# Nanobody variants against a Cannabaceae cysteine proteinase inhibitor

Target, a cysteine proteinase inhibitor from Cannabaceae: MEEVGILREVEGFENDPMIEELGRFAIDEHNKKENVNNGGSVLELVKIAYANQQEVVSGMMYYMQLHALDTDQGITFLYVSPVLVKSQDNSKEAQSLVLLRVLKDDD

Starting nanobody, numbered sequentially rather than by an antibody scheme: QVQLVESGGGMVQPGGSLRLSCAASGFTFSDYHMSWVRRAPGKGPEWVSYILKGYNFAIYADSVKGRFTISRDNAKNTLYLQMNSLKPEDTALYYCARVEQPGRKLSYYWGQGTQVTVSS

Backbone model:
Amino acid sequence: MEEVGILREVEGFENDPMIEELGRFAIDEHNKKENVNNGGSVLELVKIAYANQQEVVSGMMYYMQLHALDTDQGITFLYVSPVLVKSQDNSKEAQSLVLLRVLKDDD
Amino acid sequence: QVQLVESGGGMVQPGGSLRLSCAASGFTFSDYHMSWVRRAPGKGPEWVSYILKGYNFAIYADSVKGRFTISRDNAKNTLYLQMNSLKPEDTALYYCARVEQPGRKLSYYWGQGTQVTVSS
Repeated sequence: MEEVGILREVEGFENDPMIEELGRFAIDEHNKKENVNNGGSVLELVKIAYANQQEVVSGMMYYMQLHALDTDQGITFLYVSPVLVKSQDNSKEAQSLVLLRVLKDDD
Repeated sequence: QVQLVESGGGMVQPGGSLRLSCAASGFTFSDYHMSWVRRAPGKGPEWVSYILKGYNFAIYADSVKGRFTISRDNAKNTLYLQMNSLKPEDTALYYCARVEQPGRKLSYYWGQGTQVTVSS
């Protein structure tokens, strides 16, 4: 069961060490899963382009919009990364890393 | 078999509103992220909006923010796009898309599209 609060911007996300940590965590968790399954390709975090937060029953859900380079393809993509920070113990749980679209190759 | 059938398009004057619908069948709708993409005459596809599965979260292209609202009804297997304050630049064939992410590749399963024409 999940109670939904108001979805809102994380003010100051560009310079927030917690948001940077969550974005890095999401990329690291993705890369671990890819290494186990495929033997290899990694994403490199380029920047956190935006962040929203929303209170849920089990803690705080963060929705980060990430620019990440897929090192095999040489393409930077936009992802949405939901990460739950649990109120019980402040542990982090990366949800799905959702590929949204290609960002320009020369950007 | 997978089907996405768009409807609700038509001709409308600038400033008008339309609501597009996309009826999904042949797959478990709630298991997929969904998107609206449009193709204007003489242009390639342009991403309009994206809605996540399992979360109350949607993202919009800058050109439509504040005017368009994507929503989904998982019980009815239907995706919606409410379009307000329409402009001539919004004229396009609008496609409902099921998001495919096999591995690290982005691809879509497309409907046939519904035409939206905004002209005075």

All structures and binding effects described here were computed, and none were measured.

## The CDR2 and CDR3 contacts

Round 1 made four changes to the starting nanobody, the first template: Tyr50Leu, Tyr55Pro, Gln101His and Arg104Lys. In CDR2, Tyr50 had rested on target Val98 and Leu100, and Tyr55 on target Tyr63, Pro82 and Gln95. In CDR3, Gln101 had hydrogen-bonded to the target's Leu99 backbone, and Arg104 had formed salt bridges with target Asp70 and Asp72. Predicted binding was weaker. The variant could not be placed reliably, so no single change could be blamed.

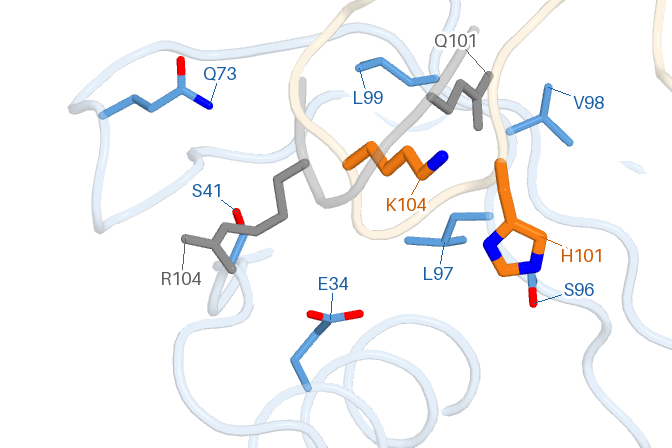
Arg104Lys and Gln101His, with old side chains in gray, new ones in orange, and target residues including Ser41, Gln73 and Leu99 in blue. Dashes in these pictures mark polar contacts in a single prediction; only those that persist from model to model count as bonds in the text.

Round 2 combined Tyr50Val, Tyr55Leu, Val99Pro and Lys105Arg. Besides packing, binder Tyr50 had hydrogen-bonded to the target's Leu99 backbone and Tyr55 to target Gln95, while Val99 and Lys105 had only grazed target Leu99. The variant ranked worse. Val50 kept only target Leu100 and Leu55 only target Tyr63, and Pro99 and Arg105 offered little contact. The smaller side chains probably lacked the tyrosines' reach and hydrogen bonding, although no change was isolated.

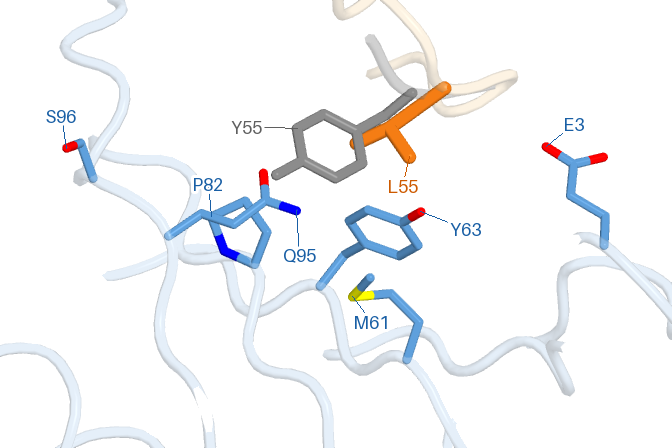
Tyr55Leu beside target Tyr63, Pro82 and Gln95.

Round 3 tried Arg104Phe alone. Along with its salt bridges, the arginine had touched target Ser41 and made a backbone hydrogen bond to target Gln73. Computed binding was about the same, and the template stayed. The phenylalanine lay against target His30, Tyr79 and Leu97 instead, so new packing may have offset the lost polar contacts.

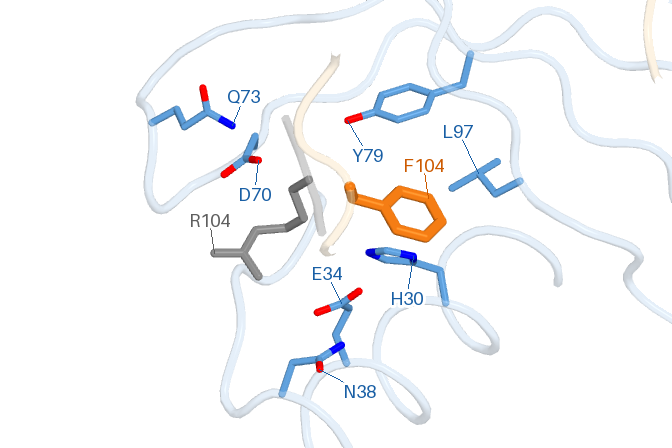
Arg104Phe among target His30, Asp70, Gln73, Tyr79 and Leu97.

Round 4 brought together Tyr50Gln, Phe57Ala, Arg104Leu and Leu106Glu. Binder Tyr50 and Arg104 had made the contacts described above. Phe57 had sat among target Leu7, Asn52, Tyr63 and Val80, and Leu106 along target Leu99, Leu100 and Arg101. Predicted affinity decreased sharply, and no dependable model of the complex emerged. Stripping hydrophobic surface from both loops at once was a plausible cause.

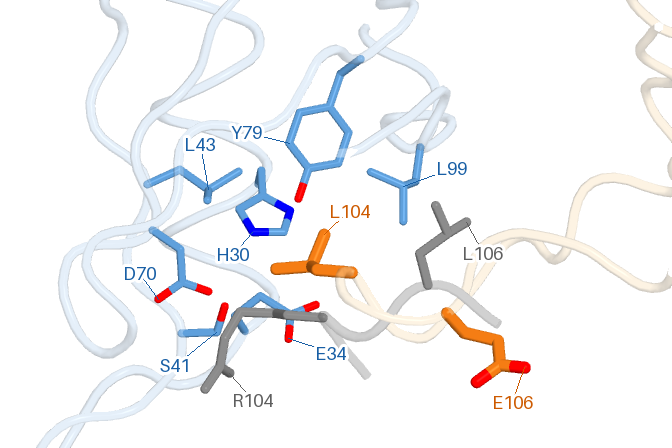
Arg104Leu and Leu106Glu with target Ser41, Asp70, Tyr79 and Leu99.

## CDR2 on the target's strands

Round 5 made the single change Tyr55His, where the tyrosine had covered target Tyr63 and Pro82 and hydrogen-bonded to Gln95. The variant ranked about level with the template and was not kept. Histidine preserved the packing, added target Met61 and moved its hydrogen bond to target Tyr63. A different flat ring apparently served this site equally well.

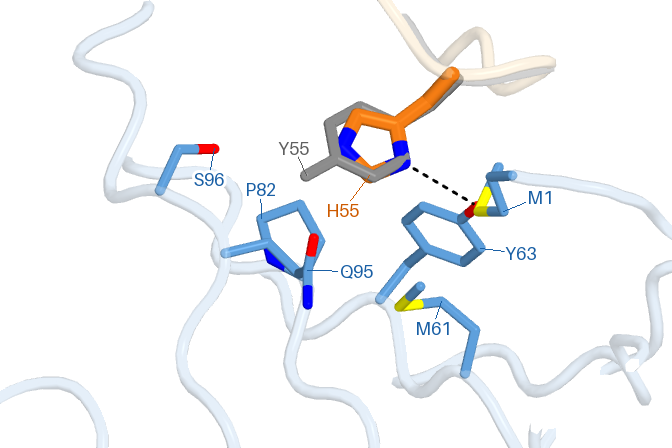
Tyr55His next to target Met61, Tyr63, Pro82 and Gln95.

In round 6, Ile59Pro replaced a side chain that had leaned on target Gln65 and Leu100. Predicted binding hardly moved, and isoleucine stayed. Proline only brushed those residues and target Val80. Elsewhere, binder Leu52 gained contact with Val80, while Arg104 lost its bonds to target Asp72 and Gln73. Close packing at position 59 seemed dispensable.

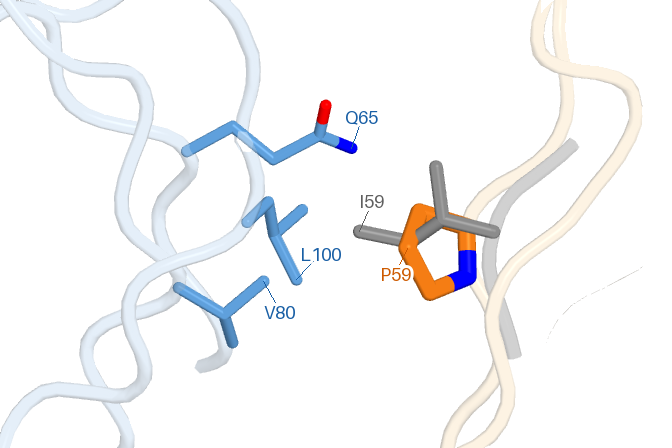
Ile59Pro facing target Gln65, Val80 and Leu100.

Round 7 tested Phe57Tyr, adding a hydroxyl to the ring held among target Leu7, Asn52, Tyr63 and Val80. The change was predicted to improve binding, and this variant became the template. The ring kept its packing and gained hydrogen bonds to target Asn52 and Gln65. Those amide side chains can both donate and accept hydrogen bonds, which probably made the edge of this patch a good home for a hydroxyl.

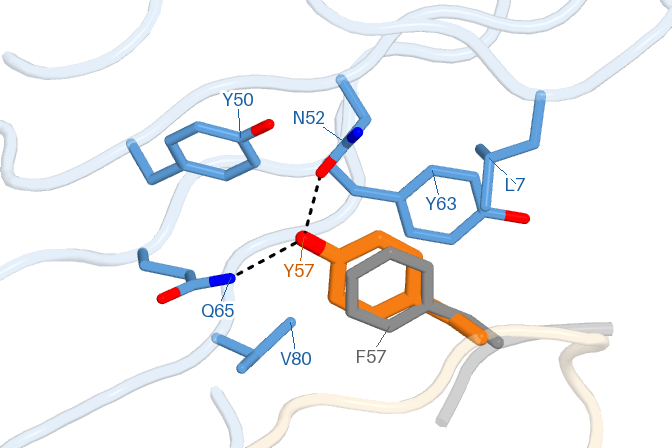
Phe57Tyr among target Leu7, Asn52, Tyr63, Gln65 and Val80.

Round 8 followed with Tyr57Ile, exchanging that packed, hydrogen-bonded ring for a branched aliphatic side chain. Computed binding went down steeply. Isoleucine reached only target Leu7 and Tyr63 and made no hydrogen bonds, and binder Tyr55 lost its packing against target Gln95. Hydrophobicity alone appeared insufficient at a site suited to the length and flat face of a ring.

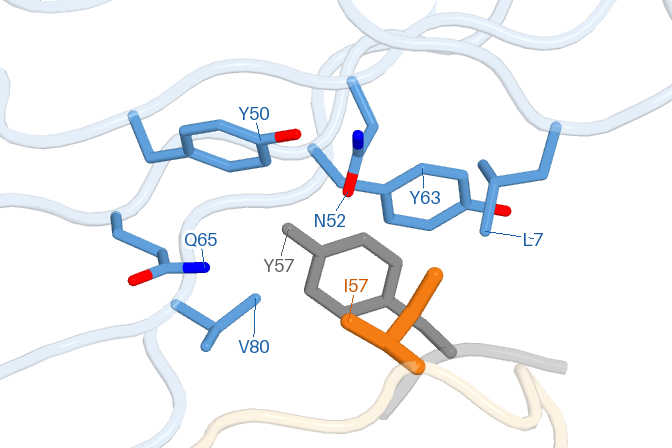
Tyr57Ile with target Leu7, Asn52, Tyr63, Gln65 and Val80.

## The Val98 to Val102 strand and its neighbors

Round 9 introduced Leu106Trp in CDR3, where leucine had lain along target Leu99, Leu100 and Arg101. The variant ranked far worse. Tryptophan touched the same residues and even added a hydrogen bond to the Leu100 backbone, so the contacts did not explain the result. Its bulk may have been hard for the loop to accommodate.

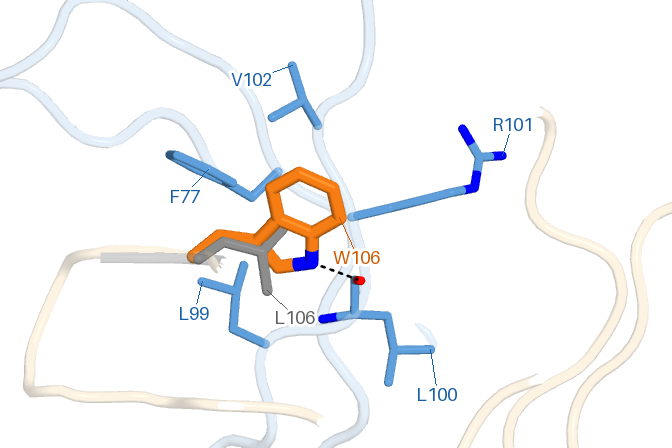
Leu106Trp against target Phe77 and Leu99 to Val102.

Round 10 combined His33Tyr, Tyr57Phe, Gln101Asn and Arg104Val. His33, in CDR1, had touched target Val98, Tyr57 had bonded to target Asn52 and Gln65, and Gln101 had held the target's Leu99 backbone. In this template, Arg104 had paired with target Glu34. Predicted binding was much weaker, and the variant's placement was uncertain. Undoing round 7 probably contributed, but its share could not be separated from the rest.

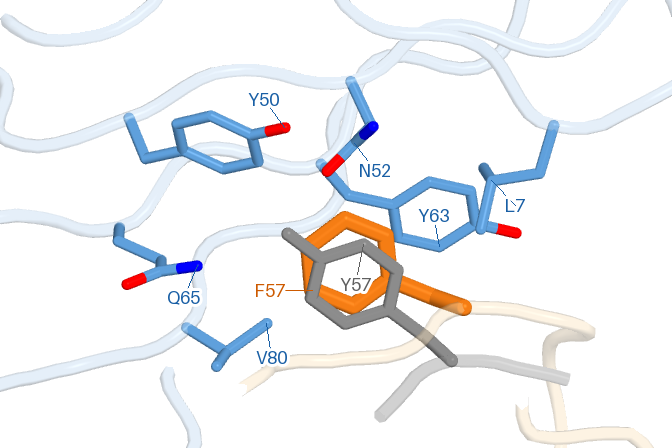
Tyr57Phe near target Asn52, Tyr63, Gln65 and Val80.

Round 11 made the changes Lys53Ala, Tyr55His, Arg104His and Leu106Asn. Lys53 had lacked a lasting partner, Tyr55 had covered the patch around target Pro82, Arg104 had paired with target Glu34, and Leu106 had lined target Leu99 to Arg101. Predicted affinity decreased. His55 behaved as in round 5, but Ala53 and His104 had no stable contacts, Asn106 merely skimmed the strand, and binder Gln101 lost its packing on target Leu99. A looser CDR3 was the likeliest explanation.

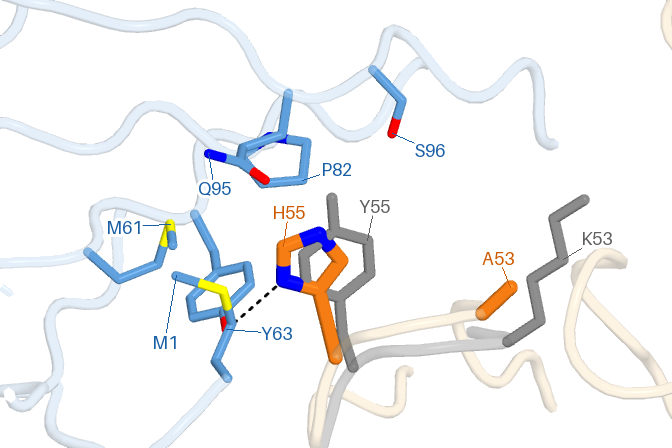
Tyr55His and Lys53Ala with target Met61, Tyr63, Pro82 and Gln95.

Round 12 tried Ile59Thr, placing a smaller, polar side chain where isoleucine had met target Gln65 and Leu100. This was predicted to impair binding. Threonine hydrogen-bonded to Gln65 but gave up the packing, and binder Leu106 lost contact with target Leu100. Since the lightly touching proline had been tolerated, polarity may have mattered more than size.

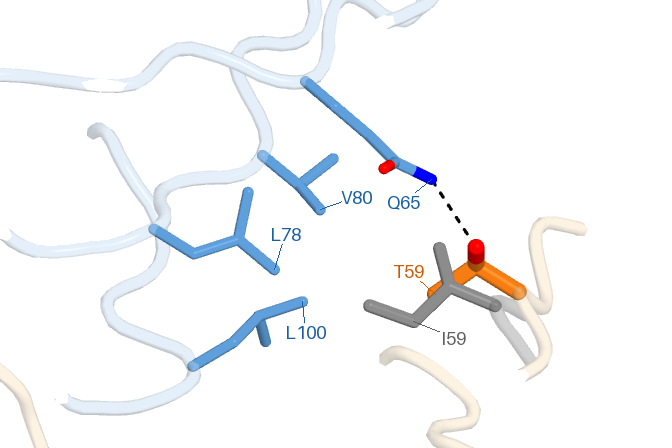
Ile59Thr beside target Gln65, Leu78, Val80 and Leu100.

Round 13 grouped Tyr50Trp, Gly54Tyr, Leu106Asp and Tyr108Phe. In this template, binder Tyr50 and Tyr108 had hydrogen-bonded to the target's Leu100 backbone, Tyr50 and Leu106 had packed along the same strand, and Gly54 had grazed target Met1. Computed binding went down. The nanobody shifted, with Tyr54 taking over target Pro82 and Gln95 and Tyr55 moving to target Val4 and Val56. Trp50 kept only target Leu100, while Asp106 and Phe108 had no lasting contact. The new CDR2 contacts apparently did not make up for those lost along the strand.

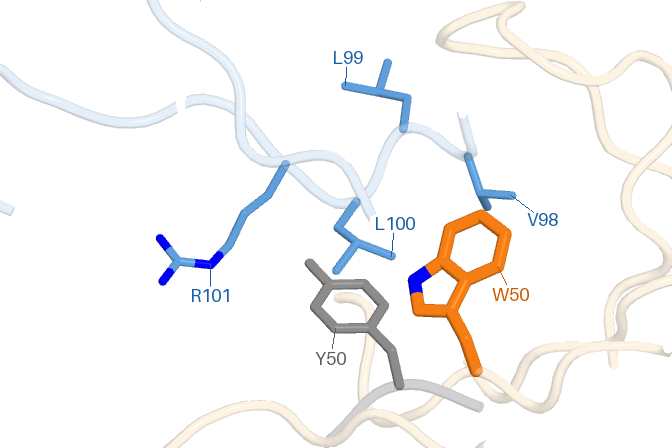
Tyr50Trp over target Val98, Leu99, Leu100 and Arg101.

In round 14, Arg104Leu removed the charge that had paired with target Glu34. The variant ranked worse. Leucine made only glancing contact with target Ser41, Gln73 and Leu99, and binder Tyr108 lost its hydrogen bond to the target's Leu100 backbone. Unlike phenylalanine in round 3, leucine seemed to find no packing to replace the salt bridge.

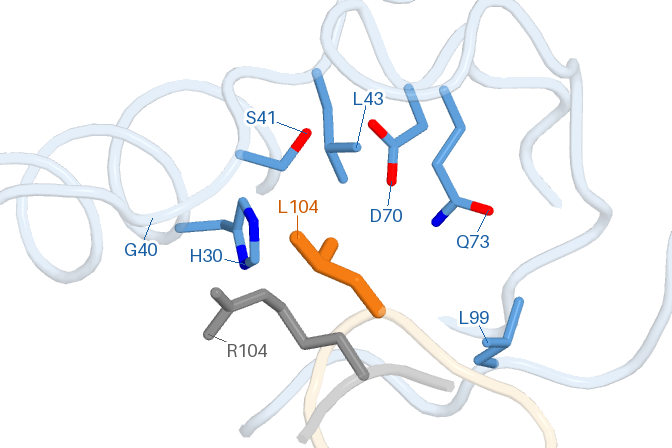
Arg104Leu among target Ser41, Asp70, Gln73 and Leu99.

Round 15 tested Leu106Pro, at the position that had rested on target Leu99, Leu100 and Arg101. Predicted affinity increased, and the variant became the template. Proline kept those partners and added target Phe77 and Val102, while binder Lys105 settled against target Gln73. The gain came even though Ile59 lost target Leu100 and Gln101 lost target Leu99. Proline's compact ring probably fitted this hydrophobic patch closely, and its restricted backbone may have steadied the loop.

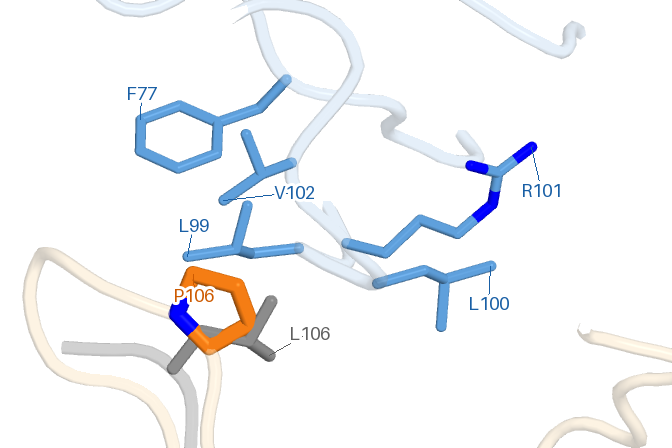
Leu106Pro alongside target Phe77 and Leu99 to Val102.

## The patches around target Tyr63 and Phe77

Round 16 combined Lys53Ala, Tyr55Phe, Tyr57Phe and Arg104Asn. Lys53 had made no stable contact, Tyr55 had covered target Tyr63, Pro82 and Gln95, and Tyr57 had hydrogen-bonded to target Asn52 and Gln65. In this template, Arg104 had again paired with target Asp70 and Asp72. Predicted binding was stronger, and all four changes entered the template.

Both phenylalanines kept the tyrosines' packing, though position 57 lost its hydrogen bonds. Asn104 retained the backbone bond to target Gln73 without the salt bridges. Binder Asn56 gained packing and a hydrogen bond with target Glu3, and Gln101 recovered its bond to the target's Leu99 backbone. These gains may have outweighed the losses, but no single change could be credited, and the result did not show that phenylalanine itself beat tyrosine at 57.

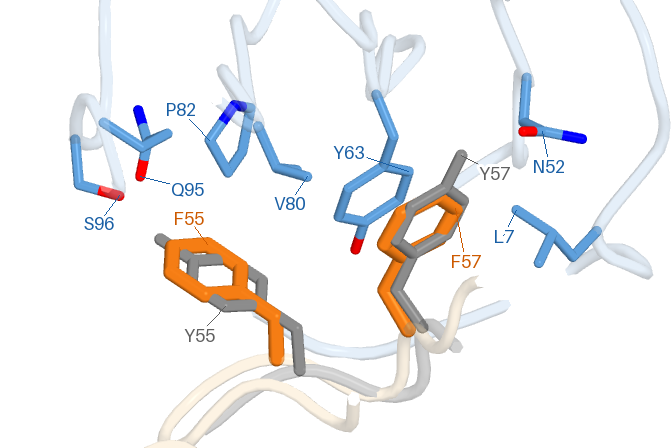
Tyr57Phe and Tyr55Phe with target Leu7, Asn52, Tyr63, Val80, Pro82 and Gln95.

Round 17 combined Phe55Tyr, Phe57Met, Ile59Ser and Pro106Phe. The two phenylalanines had shared target Tyr63, Ile59 had touched target Gln65, and Pro106 had fitted against target Phe77 and Leu99 to Val102. Computed binding went down sharply, and the complex could not be modelled with confidence. Losing the ring at 57, adding polarity at 59 and enlarging 106 echoed rounds 8, 12 and 9, so any of them might have contributed.

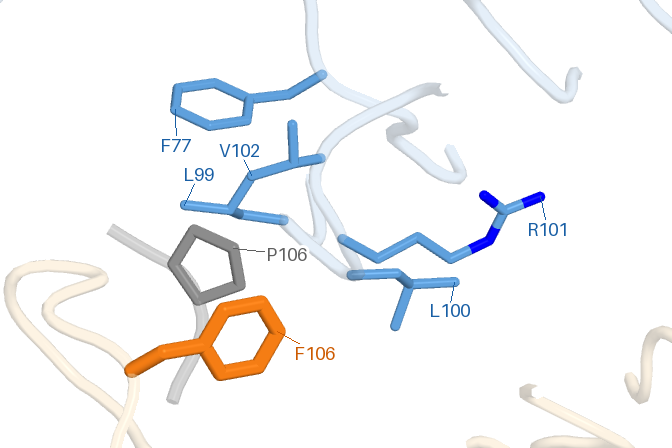
Pro106Phe, with the variant laid onto the template's pose, near target Phe77 and Leu99 to Val102.

Round 18 made the single change Pro106Val, where proline had contacted target Phe77 and the whole stretch from Leu99 to Val102. It was predicted to impair binding. Valine kept target Phe77, Leu99 and Arg101 but missed Leu100 and Val102, and binder Lys105 came away from target Gln73. Because valine is also small and nonpolar, the comparison suggested that proline's shape or backbone constraint mattered.

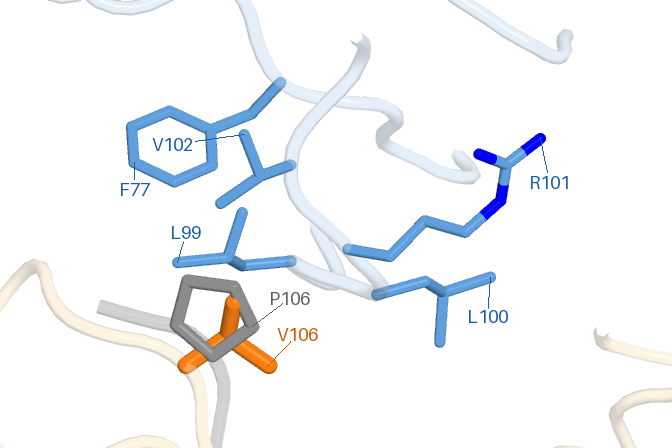
Pro106Val beside target Phe77 and Leu99 to Val102.

Round 19 tried Ile59Phe, at a position that in this template had packed only against target Gln65. Predicted affinity was essentially unchanged, and the template stayed. The ring also reached target Leu78, Val80 and Leu100, but binder Tyr50 lost target Arg101 and Gln101 lost target Leu99. The local gain seemed to be cancelled by losses along the strand.

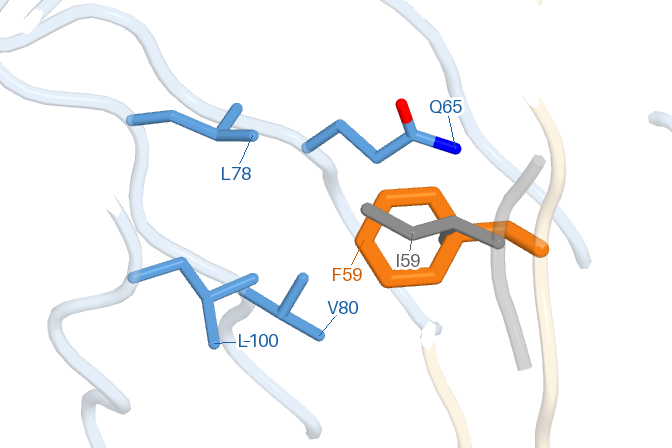
Ile59Phe facing target Gln65, Leu78, Val80 and Leu100.

## The interface as a whole

The best design was the template from round 16: QVQLVESGGGMVQPGGSLRLSCAASGFTFSDYHMSWVRRAPGKGPEWVSYILAGFNFAIYADSVKGRFTISRDNAKNTLYLQMNSLKPEDTALYYCARVEQPGNKPSYYWGQGTQVTVSS

It ranked far better than the starting nanobody, and its interface was predicted with confidence. It differed from the start by Lys53Ala, Tyr55Phe, Arg104Asn and Leu106Pro, since position 57 had returned to phenylalanine.

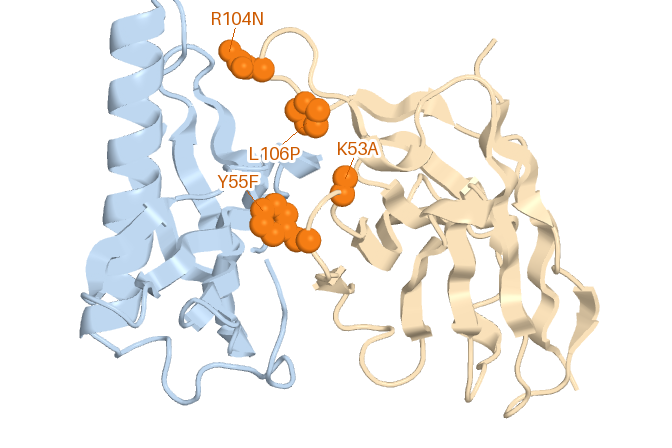
The final complex, with the target in pale blue, the binder in pale orange and the side chains that differ from the start as orange spheres.

The predictions favored a binder that set aromatic CDR2 side chains around target Tyr63 and held the target's Val98 to Val102 strand. Binder position 57 called for phenylalanine or tyrosine. Tyrosine ranked better in the direct comparison, although the best combination carried phenylalanine. At position 55, tyrosine, histidine and phenylalanine all maintained the packing on target Tyr63, Pro82 and Gln95.

Along the strand, the clearest preference was for proline at binder position 106. Binder His33, Trp47, Tyr50 and Leu52 supplied further packing, and Gln101 and Tyr108 hydrogen-bonded to the target backbone, though none of these was changed alone. Position 59 accepted nonpolar side chains of quite different sizes. Position 104 did not require a positive charge, as phenylalanine was tolerated and asparagine appeared in the best design.

The predictions disfavored isoleucine in place of the ring at 57, threonine at 59, leucine at 104, and valine or especially tryptophan at 106. Every combination that replaced binder Tyr50 or put a polar or acidic side chain at 106 also ranked worse, which argued for caution without isolating those changes.